# Minibinder substitutions against a Deinococcus DUF7662 domain-containing protein

Target sequence: MSKSSADYSPIGQFLSQQQEATCKLSFEQIERLLGFKLPFAARTLRPFWSMPKYQHIQGWTRQGWETERVDFVLETVTFKRSEGKKKR

Starting binder: SNRELMEEIIPIAEELIPKLKNSKFAKLRSFVPDFEGLAAILKSEVAKGLDMDRSNLEFLKGFTKPMIDIVDEADS

Predicted complex (target, then binder):
């Protein structure tokens, strides 16, 4: 069973179209971009969104974006365009 | 069972917590509450005889276990 192959690249594809250097998306908007529900870890653990070693984070870091902030109460993620840190 | 998987994840999170607390990187130390919270939630679910969806539990295991290696590697 291959559940770990979920594709997060639609987040980066959307962000690459944005003119501004930051973009705030709700969990609901993210799920619409992805076409699947976010796992429990995404709704409870900040490192899900911000630890670059996890493969799913490459879905937006490959496009030069990184996570600025996660708000579990408002259920939002704020992304920011990287300033030359995209390759770590 | 799903309870067995929760009971498998709890000690992994508990091994990870002191490694995060002792990390030389502030970012890693900042994640201590997240994994303390995870361990507390899972212990509560087990104690109440409640269950969590299996696909989420398998994701949590696959998320939490490699974090130990990430922290060890960063602090080596």
């Amino acid at each position: 069973m291959s559940k770990s192959s979920a594709d997060y690249s639609p987040i980066g594809q959307f962000l690459s179209q944005q003119q501004e250097a930051t973009c705030k998306l709700s969990f609901e908007q993210i799920e619409r971009l992805l076409g699947f529900k976010l796992p429990f870890a995404a709704r409870t653990l900040r490192p899900f969104w911000s630890m670059p070693k996890y493969q799913h984070i490459q879905g937006w870091t490959r496009q030069g974006w990184e996570t600025e902030r996660v708000d579990f109460v408002l259920e939002t993620v704020t992304f920011k365009r990287s300033e030359g840190k995209k390759k770590r | 069972s799903n309870r067995e998987l929760m009971e498998e994840i709890i000690p992994i999170a508990e091994e990870l917590i002191p490694k995060l607390k002792n990390s030389k990187f502030a970012k890693l130390r900042s994640f201590v509450p997240d994994f303390e919270g995870l361990a507390a939630i899972l212990k509560s679910e087990v104690a109440k005889g409640l269950d969590m969806d299996r696909s989420n539990l398998e994701f949590l295991k696959g998320f939490t276990k490699p974090m130990i290696d990430i922290v060890d590697e960063a602090d080596s």

All structures and effects described here were computed, and none was confirmed by experiment.

## F63→R

This substitution was predicted to destabilize the complex severely. In the starting binder, which served as the first template, F63 of helix 3 lay against target L45, P47, F48 and Y54. The arginine mutant could not be placed reliably on the target, probably because a charged side chain suited this largely nonpolar patch poorly. The template was kept.

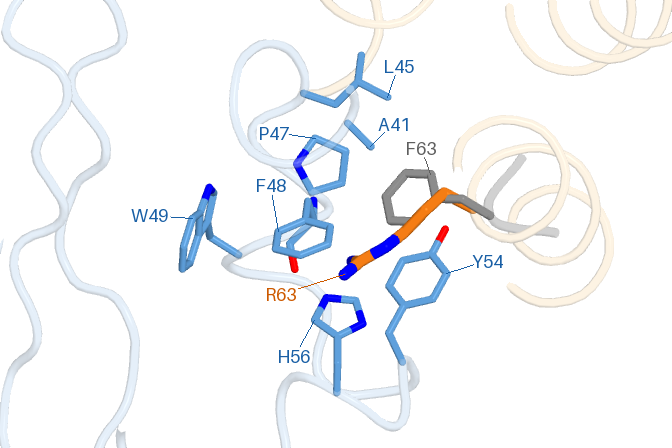
F63→R laid onto the template's pose near target L45, P47, F48 and Y54, with the old side chain gray, the new one orange and target residues blue. These views use one predicted model apiece and draw its polar contacts as dashes; the text goes by what most predictions agree on, which may be fewer bonds.

## N56→M + F63→I

Strong destabilization was predicted for this mutant, and it was dropped. On binder helix 3, M56 still touched target F40 but lacked asparagine's hydrogen bond to its backbone. I63 remained hydrophobic yet no longer reached target P47, and binder K27 lost its hydrogen bond to target S50. Either substitution could have been responsible.

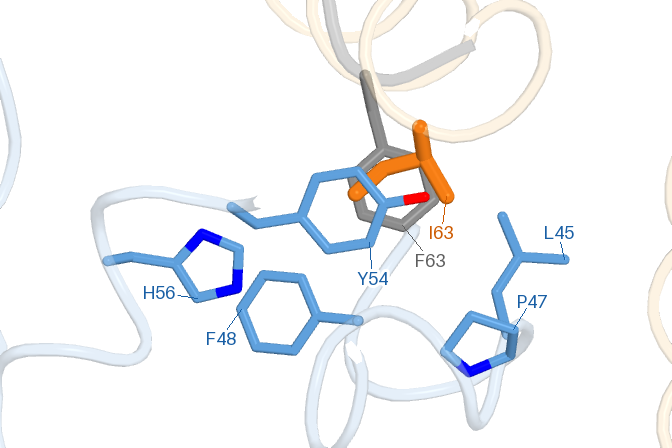
F63→I beside target L45, P47, F48 and Y54.

## N56→D + M67→A

Together these were predicted to stabilize the complex, and the mutant became the template. Binder D56, similar in shape to asparagine, preserved the hydrogen bond to the backbone of target F40. Alanine at 67 in helix 3 kept methionine's contact with target M51 but gave up Y54, while binder F31 gained target S50. The smaller side chain may have let the helices settle differently, although neither substitution was tested alone.

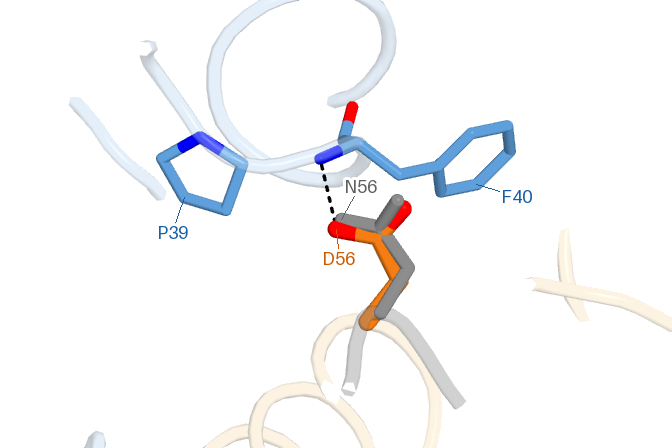
N56→D beside target P39 and F40.

## I41→F

Predicted stability was essentially unchanged. I41, in binder helix 2, had only grazed target F40, and phenylalanine made fuller contact with that ring. The added contact brought no clear benefit by itself, so the template stayed as it was.

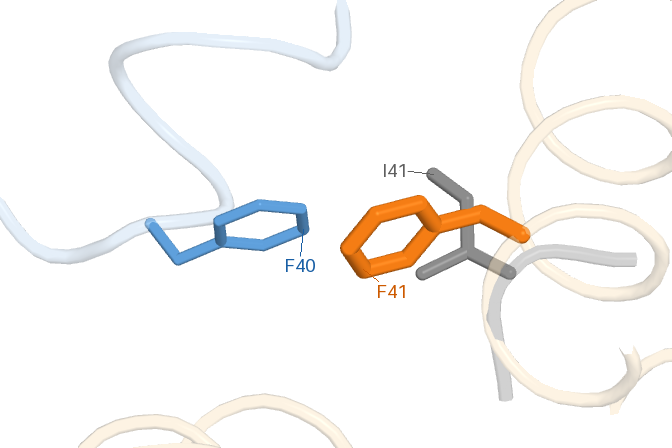
I41→F next to target F40.

## I41→F + F59→Y

This pair was predicted to stabilize the complex and was carried forward. Binder F41 again met target F40, and Y59 in helix 3 retained the old ring's contacts with target P39, A41 and F48. Binder K27 also gained target P52, and binder F63 gained target A41. Since I41→F alone had been neutral, the tyrosine probably mattered, by itself or in combination, though no hydrogen bond from its hydroxyl to the target appeared.

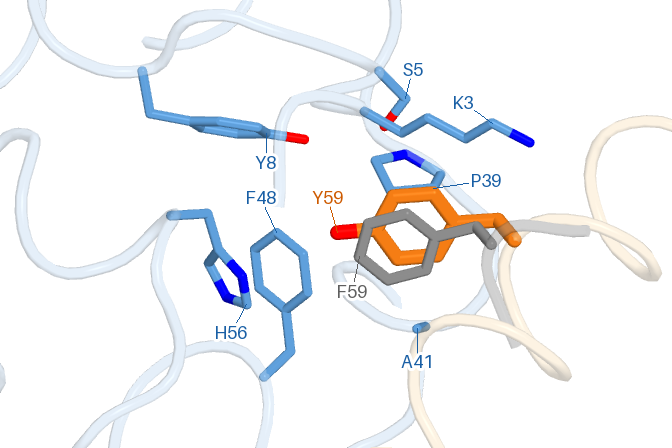
F59→Y among target residues including P39, A41 and F48.

## D75→N

The mutant was predicted to destabilize the complex and was set aside. Neither aspartate nor asparagine at this position, near the end of binder helix 3, touched the target consistently. The substitution removed a negative charge, but the contacts offered no explanation for the result.

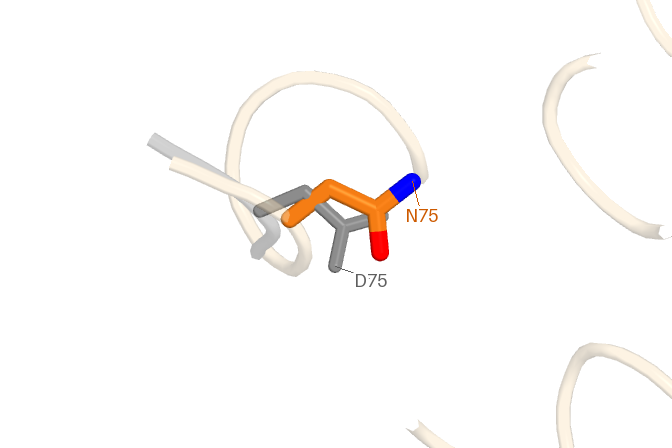
D75→N, with no target residue close enough to be drawn.

## M52→A + F63→E

A large predicted loss of stability ruled this mutant out. Shortening binder loop residue M52 removed its contact with target F40. E63 kept the backbone hydrogen bond to target Y54 and touched H56, but lost A41, L45, P47 and F48. Nonpolar contact thus disappeared at both sites, and a carboxylate was probably a poor replacement for the ring.

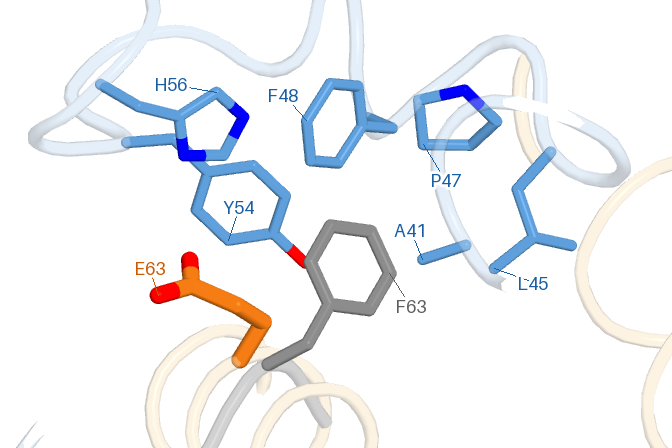
F63→E near target L45, P47, F48, Y54 and H56.

## K27→V + A67→K

These substitutions were predicted to destabilize the complex greatly, leaving no dependable binding arrangement, and were rejected. In the template, K27 of binder helix 2 had hydrogen-bonded to the backbone of target S50 and touched P52. A valine side chain could not donate such a bond, and lysine at 67 introduced length and charge where alanine had met target M51. Their effects could not be separated.

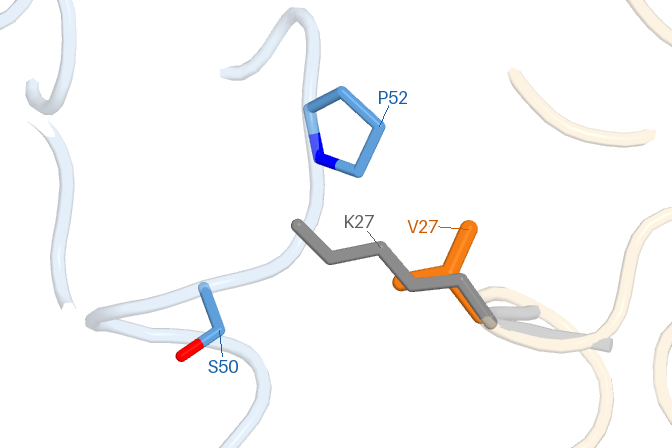
K27→V laid onto the template's pose near target S50 and P52.

## L28→F + F41→L

The complex was predicted to be about as stable as before, so the template was retained. On binder helix 2, F28 kept leucine's contact with target M51 and added P52, while L41 still reached target F40. Binder D56 lost its hydrogen bond to that residue. Both sites seemed to tolerate another hydrophobic side chain, though gains and losses may have cancelled.

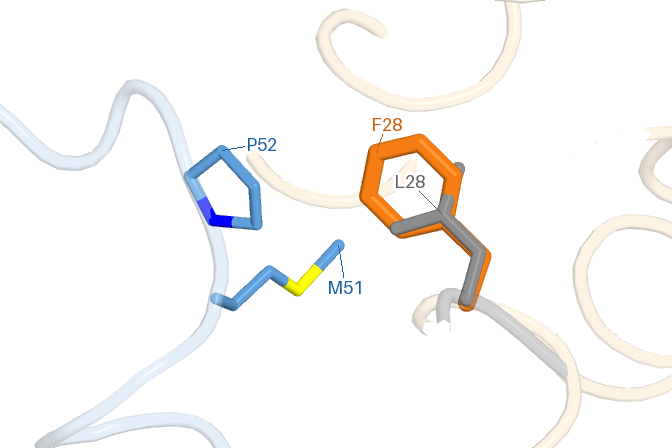
L28→F beside target M51 and P52.

## L38→W + F63→M

Predicted stability fell sharply, and neither substitution was kept. Tryptophan at 38 in binder helix 2 extended leucine's contact with target L45 to F40 and T44, but M63 lost target A41 and P47. Hydrogen bonds from binder K27 to target S50 and from binder D34 to the backbone of target R46 also vanished. The bulky indole may have displaced helix 2, or flexible methionine may have filled the ring's place poorly.

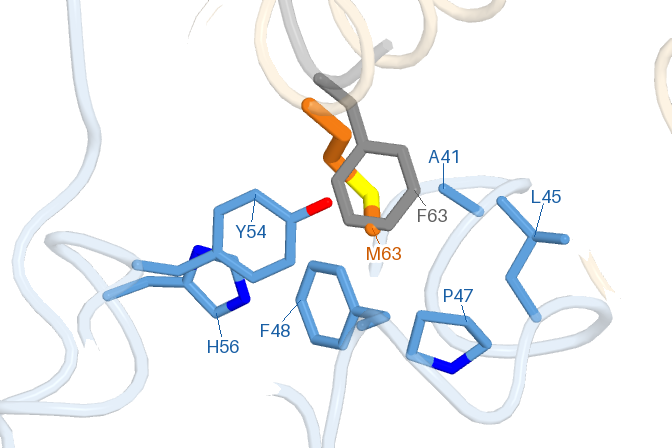
F63→M near target A41, L45, P47, F48 and Y54.

## F41→T + T64→N

This combination was predicted to destabilize the complex and was discarded. Small, polar threonine at binder position 41 made no lasting contact with target F40, which phenylalanine and leucine had both reached. Position 64 in binder helix 3 had no stable target contact before or after. The lost hydrophobic contact was the more visible cause, but an effect of N64 on the helix remained possible.

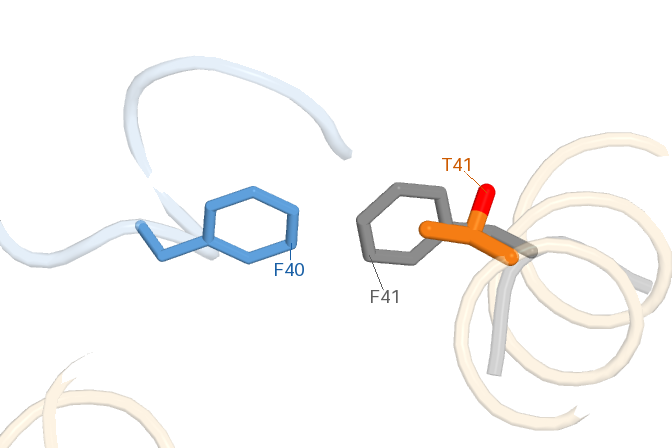
F41→T near target F40.

## F31→Q + A67→G

The prediction was for a much less stable complex, and the template stood. F31 of binder helix 2 had spanned target R46, P47, S50 and M51, whereas glutamine touched only P47. Binder G67 lost target M51 and merely brushed Y54, and binder K27 came away from target S50 and P52. Besides removing nonpolar surface, the pair may have weakened helix 3, since glycine tends to loosen helices.

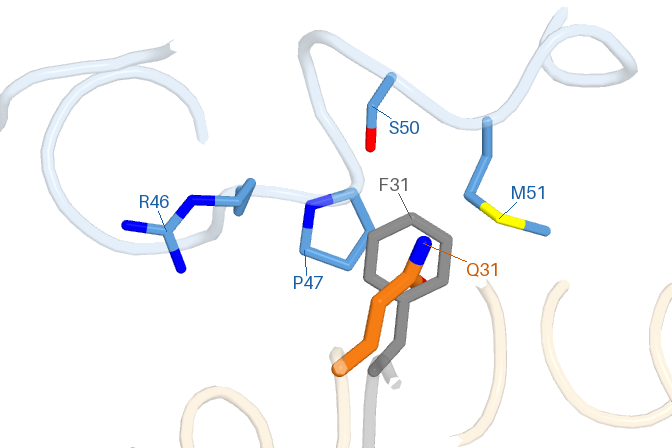
F31→Q near target R46, P47, S50 and M51.

## S30→T + I70→K

Marked destabilization was predicted, so this mutant was not adopted. T30 in binder helix 2 preserved the backbone hydrogen bond to target R46, but nearby binder D34 lost its hydrogen bond and packing with that arginine. On helix 3, K70 gained a hydrogen bond to the backbone of target K53 while losing isoleucine's contact with M51. Placing a positive charge beside the target's lysine may have added to the cost.

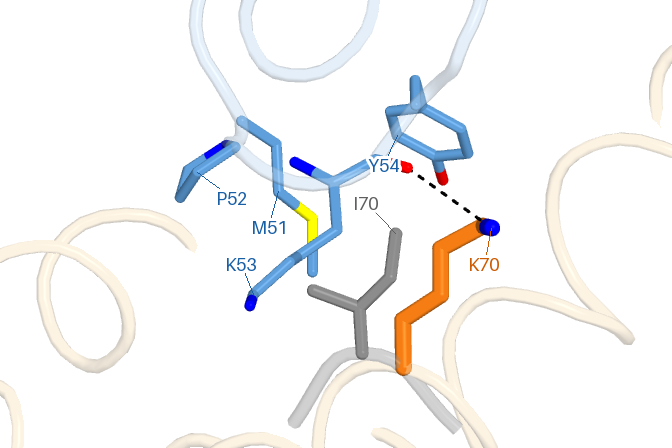
I70→K beside target M51, K53 and Y54.

## P66→K

Lysine here was predicted to stabilize the complex, giving a new template. P66 in binder helix 3 had made no persistent target contact, whereas K66 lay against target Y54. Binder F63 lost target A41, but the net effect was still favorable. The gain plausibly came from lysine's aliphatic stem meeting the tyrosine ring, from removing a proline that interrupted helical hydrogen bonding, or from both.

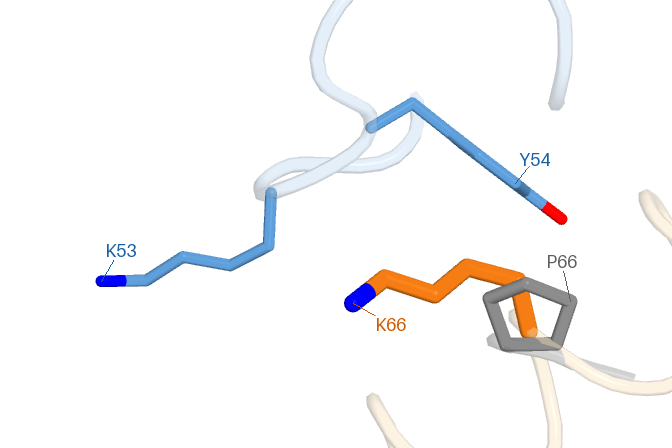
P66→K beside target K53 and Y54.

## A67→E

Glutamate was predicted to destabilize the complex, and alanine was retained. Binder E67 formed a hydrogen bond to target Y54 but lost the contact with M51. Binder I70 also lost target M51, and binder F31 lost target S50. The new bond apparently did not repay the cost of fitting a larger, charged group beside the methionine.

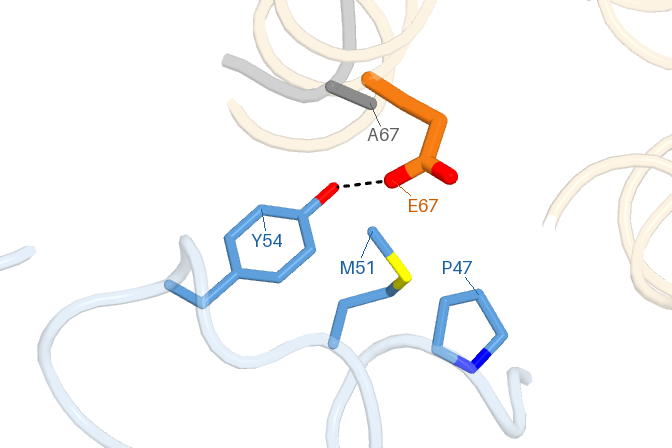
A67→E near target P47, M51 and Y54.

## L38→D + M52→Q

This mutant was predicted to be far less stable in complex, with no credible docked position, and was abandoned. In the template, binder L38 had rested on target L45 and binder M52 on target F40. Making both positions polar, and one of them charged, probably removed hydrophobic cover from these target residues.

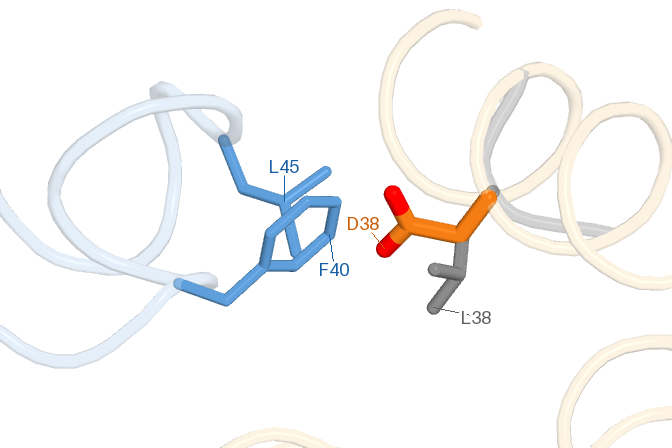
L38→D laid onto the template's pose near target F40 and L45.

## K27→F + F63→H

The two substitutions were predicted to destabilize the complex heavily and were not kept. Binder F27 touched target S50 and P52 but lacked lysine's hydrogen bond. H63 held on to target Y54 while losing L45, P47 and F48, suggesting that a smaller, more polar ring was no substitute for phenylalanine. The binder also shifted on the target, and its D34 lost its hydrogen bond and packing with target R46.

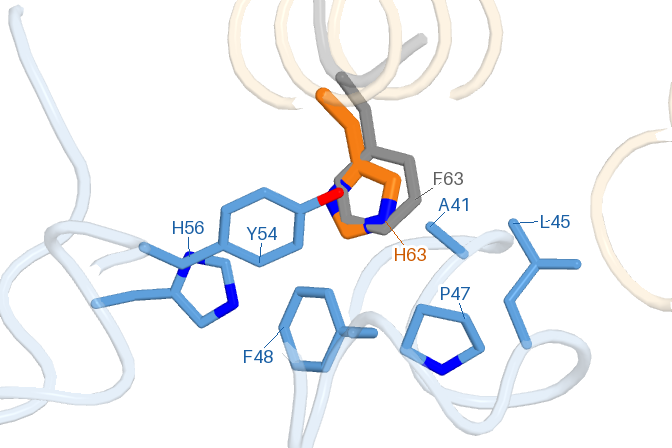
F63→H near target L45, P47, F48 and Y54.

## F31→L + I70→Y

A steep drop in predicted stability left the template in place. Binder L31, like the earlier glutamine, touched only target P47, which suggested that hydrophobicity could not replace the ring's breadth. Binder Y70 kept target M51 and K53 but traded Y54 for P52. Binder K27 lost its hydrogen bond to target S50 and binder L28 lost target M51, so either substitution may have disturbed this region.

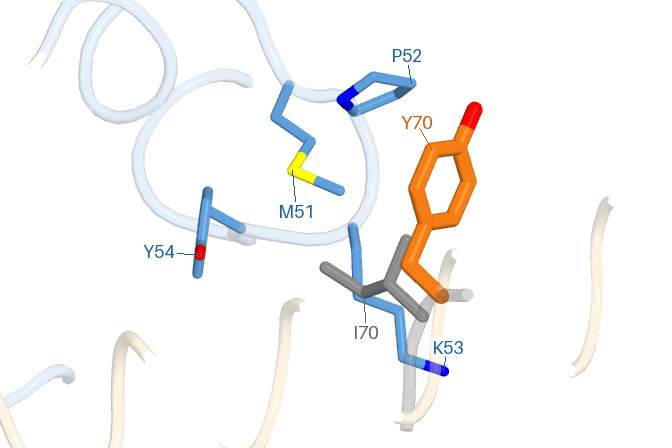
I70→Y beside target M51, P52, K53 and Y54.

## The resulting design

The best design carried I41→F + N56→D + F59→Y + P66→K + M67→A. Its interface was modelled with confidence, and its complex was predicted to be far more stable than that of the starting binder.

Final binder: SNRELMEEIIPIAEELIPKLKNSKFAKLRSFVPDFEGLAAFLKSEVAKGLDMDRSDLEYLKGFTKKAIDIVDEADS

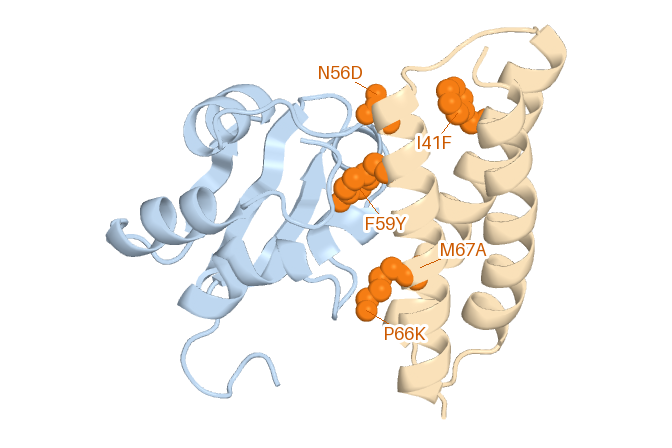
The whole final complex, with the target pale blue, the binder pale orange and side chains that differ from the start shown as orange spheres.

## What the predictions favored

The predictions favored a largely hydrophobic face on binder helices 2 and 3. Phenylalanine at 63 covered target L45, P47, F48 and Y54, and phenylalanine at 31 spanned target R46, P47, S50 and M51. Every mutant replacing either ring fared much worse, although only F63→R was tested alone.

Around these rings, the preferred binder had nonpolar L38 against target L45, M52 and a hydrophobic residue at 41 against target F40, and Y59 over target P39, A41 and F48. Near target M51 and Y54, the predictions favored small alanine at 67, isoleucine at 70 and lysine rather than proline at 66. Binder position 28 appeared to accept leucine or phenylalanine.

The favored polar contacts mostly engaged the target's backbone: binder K27 with target S50, D56 with target F40, and D34 with target R46, where it also formed a salt bridge. Binder D75 was preferred over asparagine for reasons the contacts did not reveal. The predictions argued against charge at binder positions 63 and 67 and, less directly, at 38 and 70, and against gaining a hydrogen bond at the expense of nonpolar packing.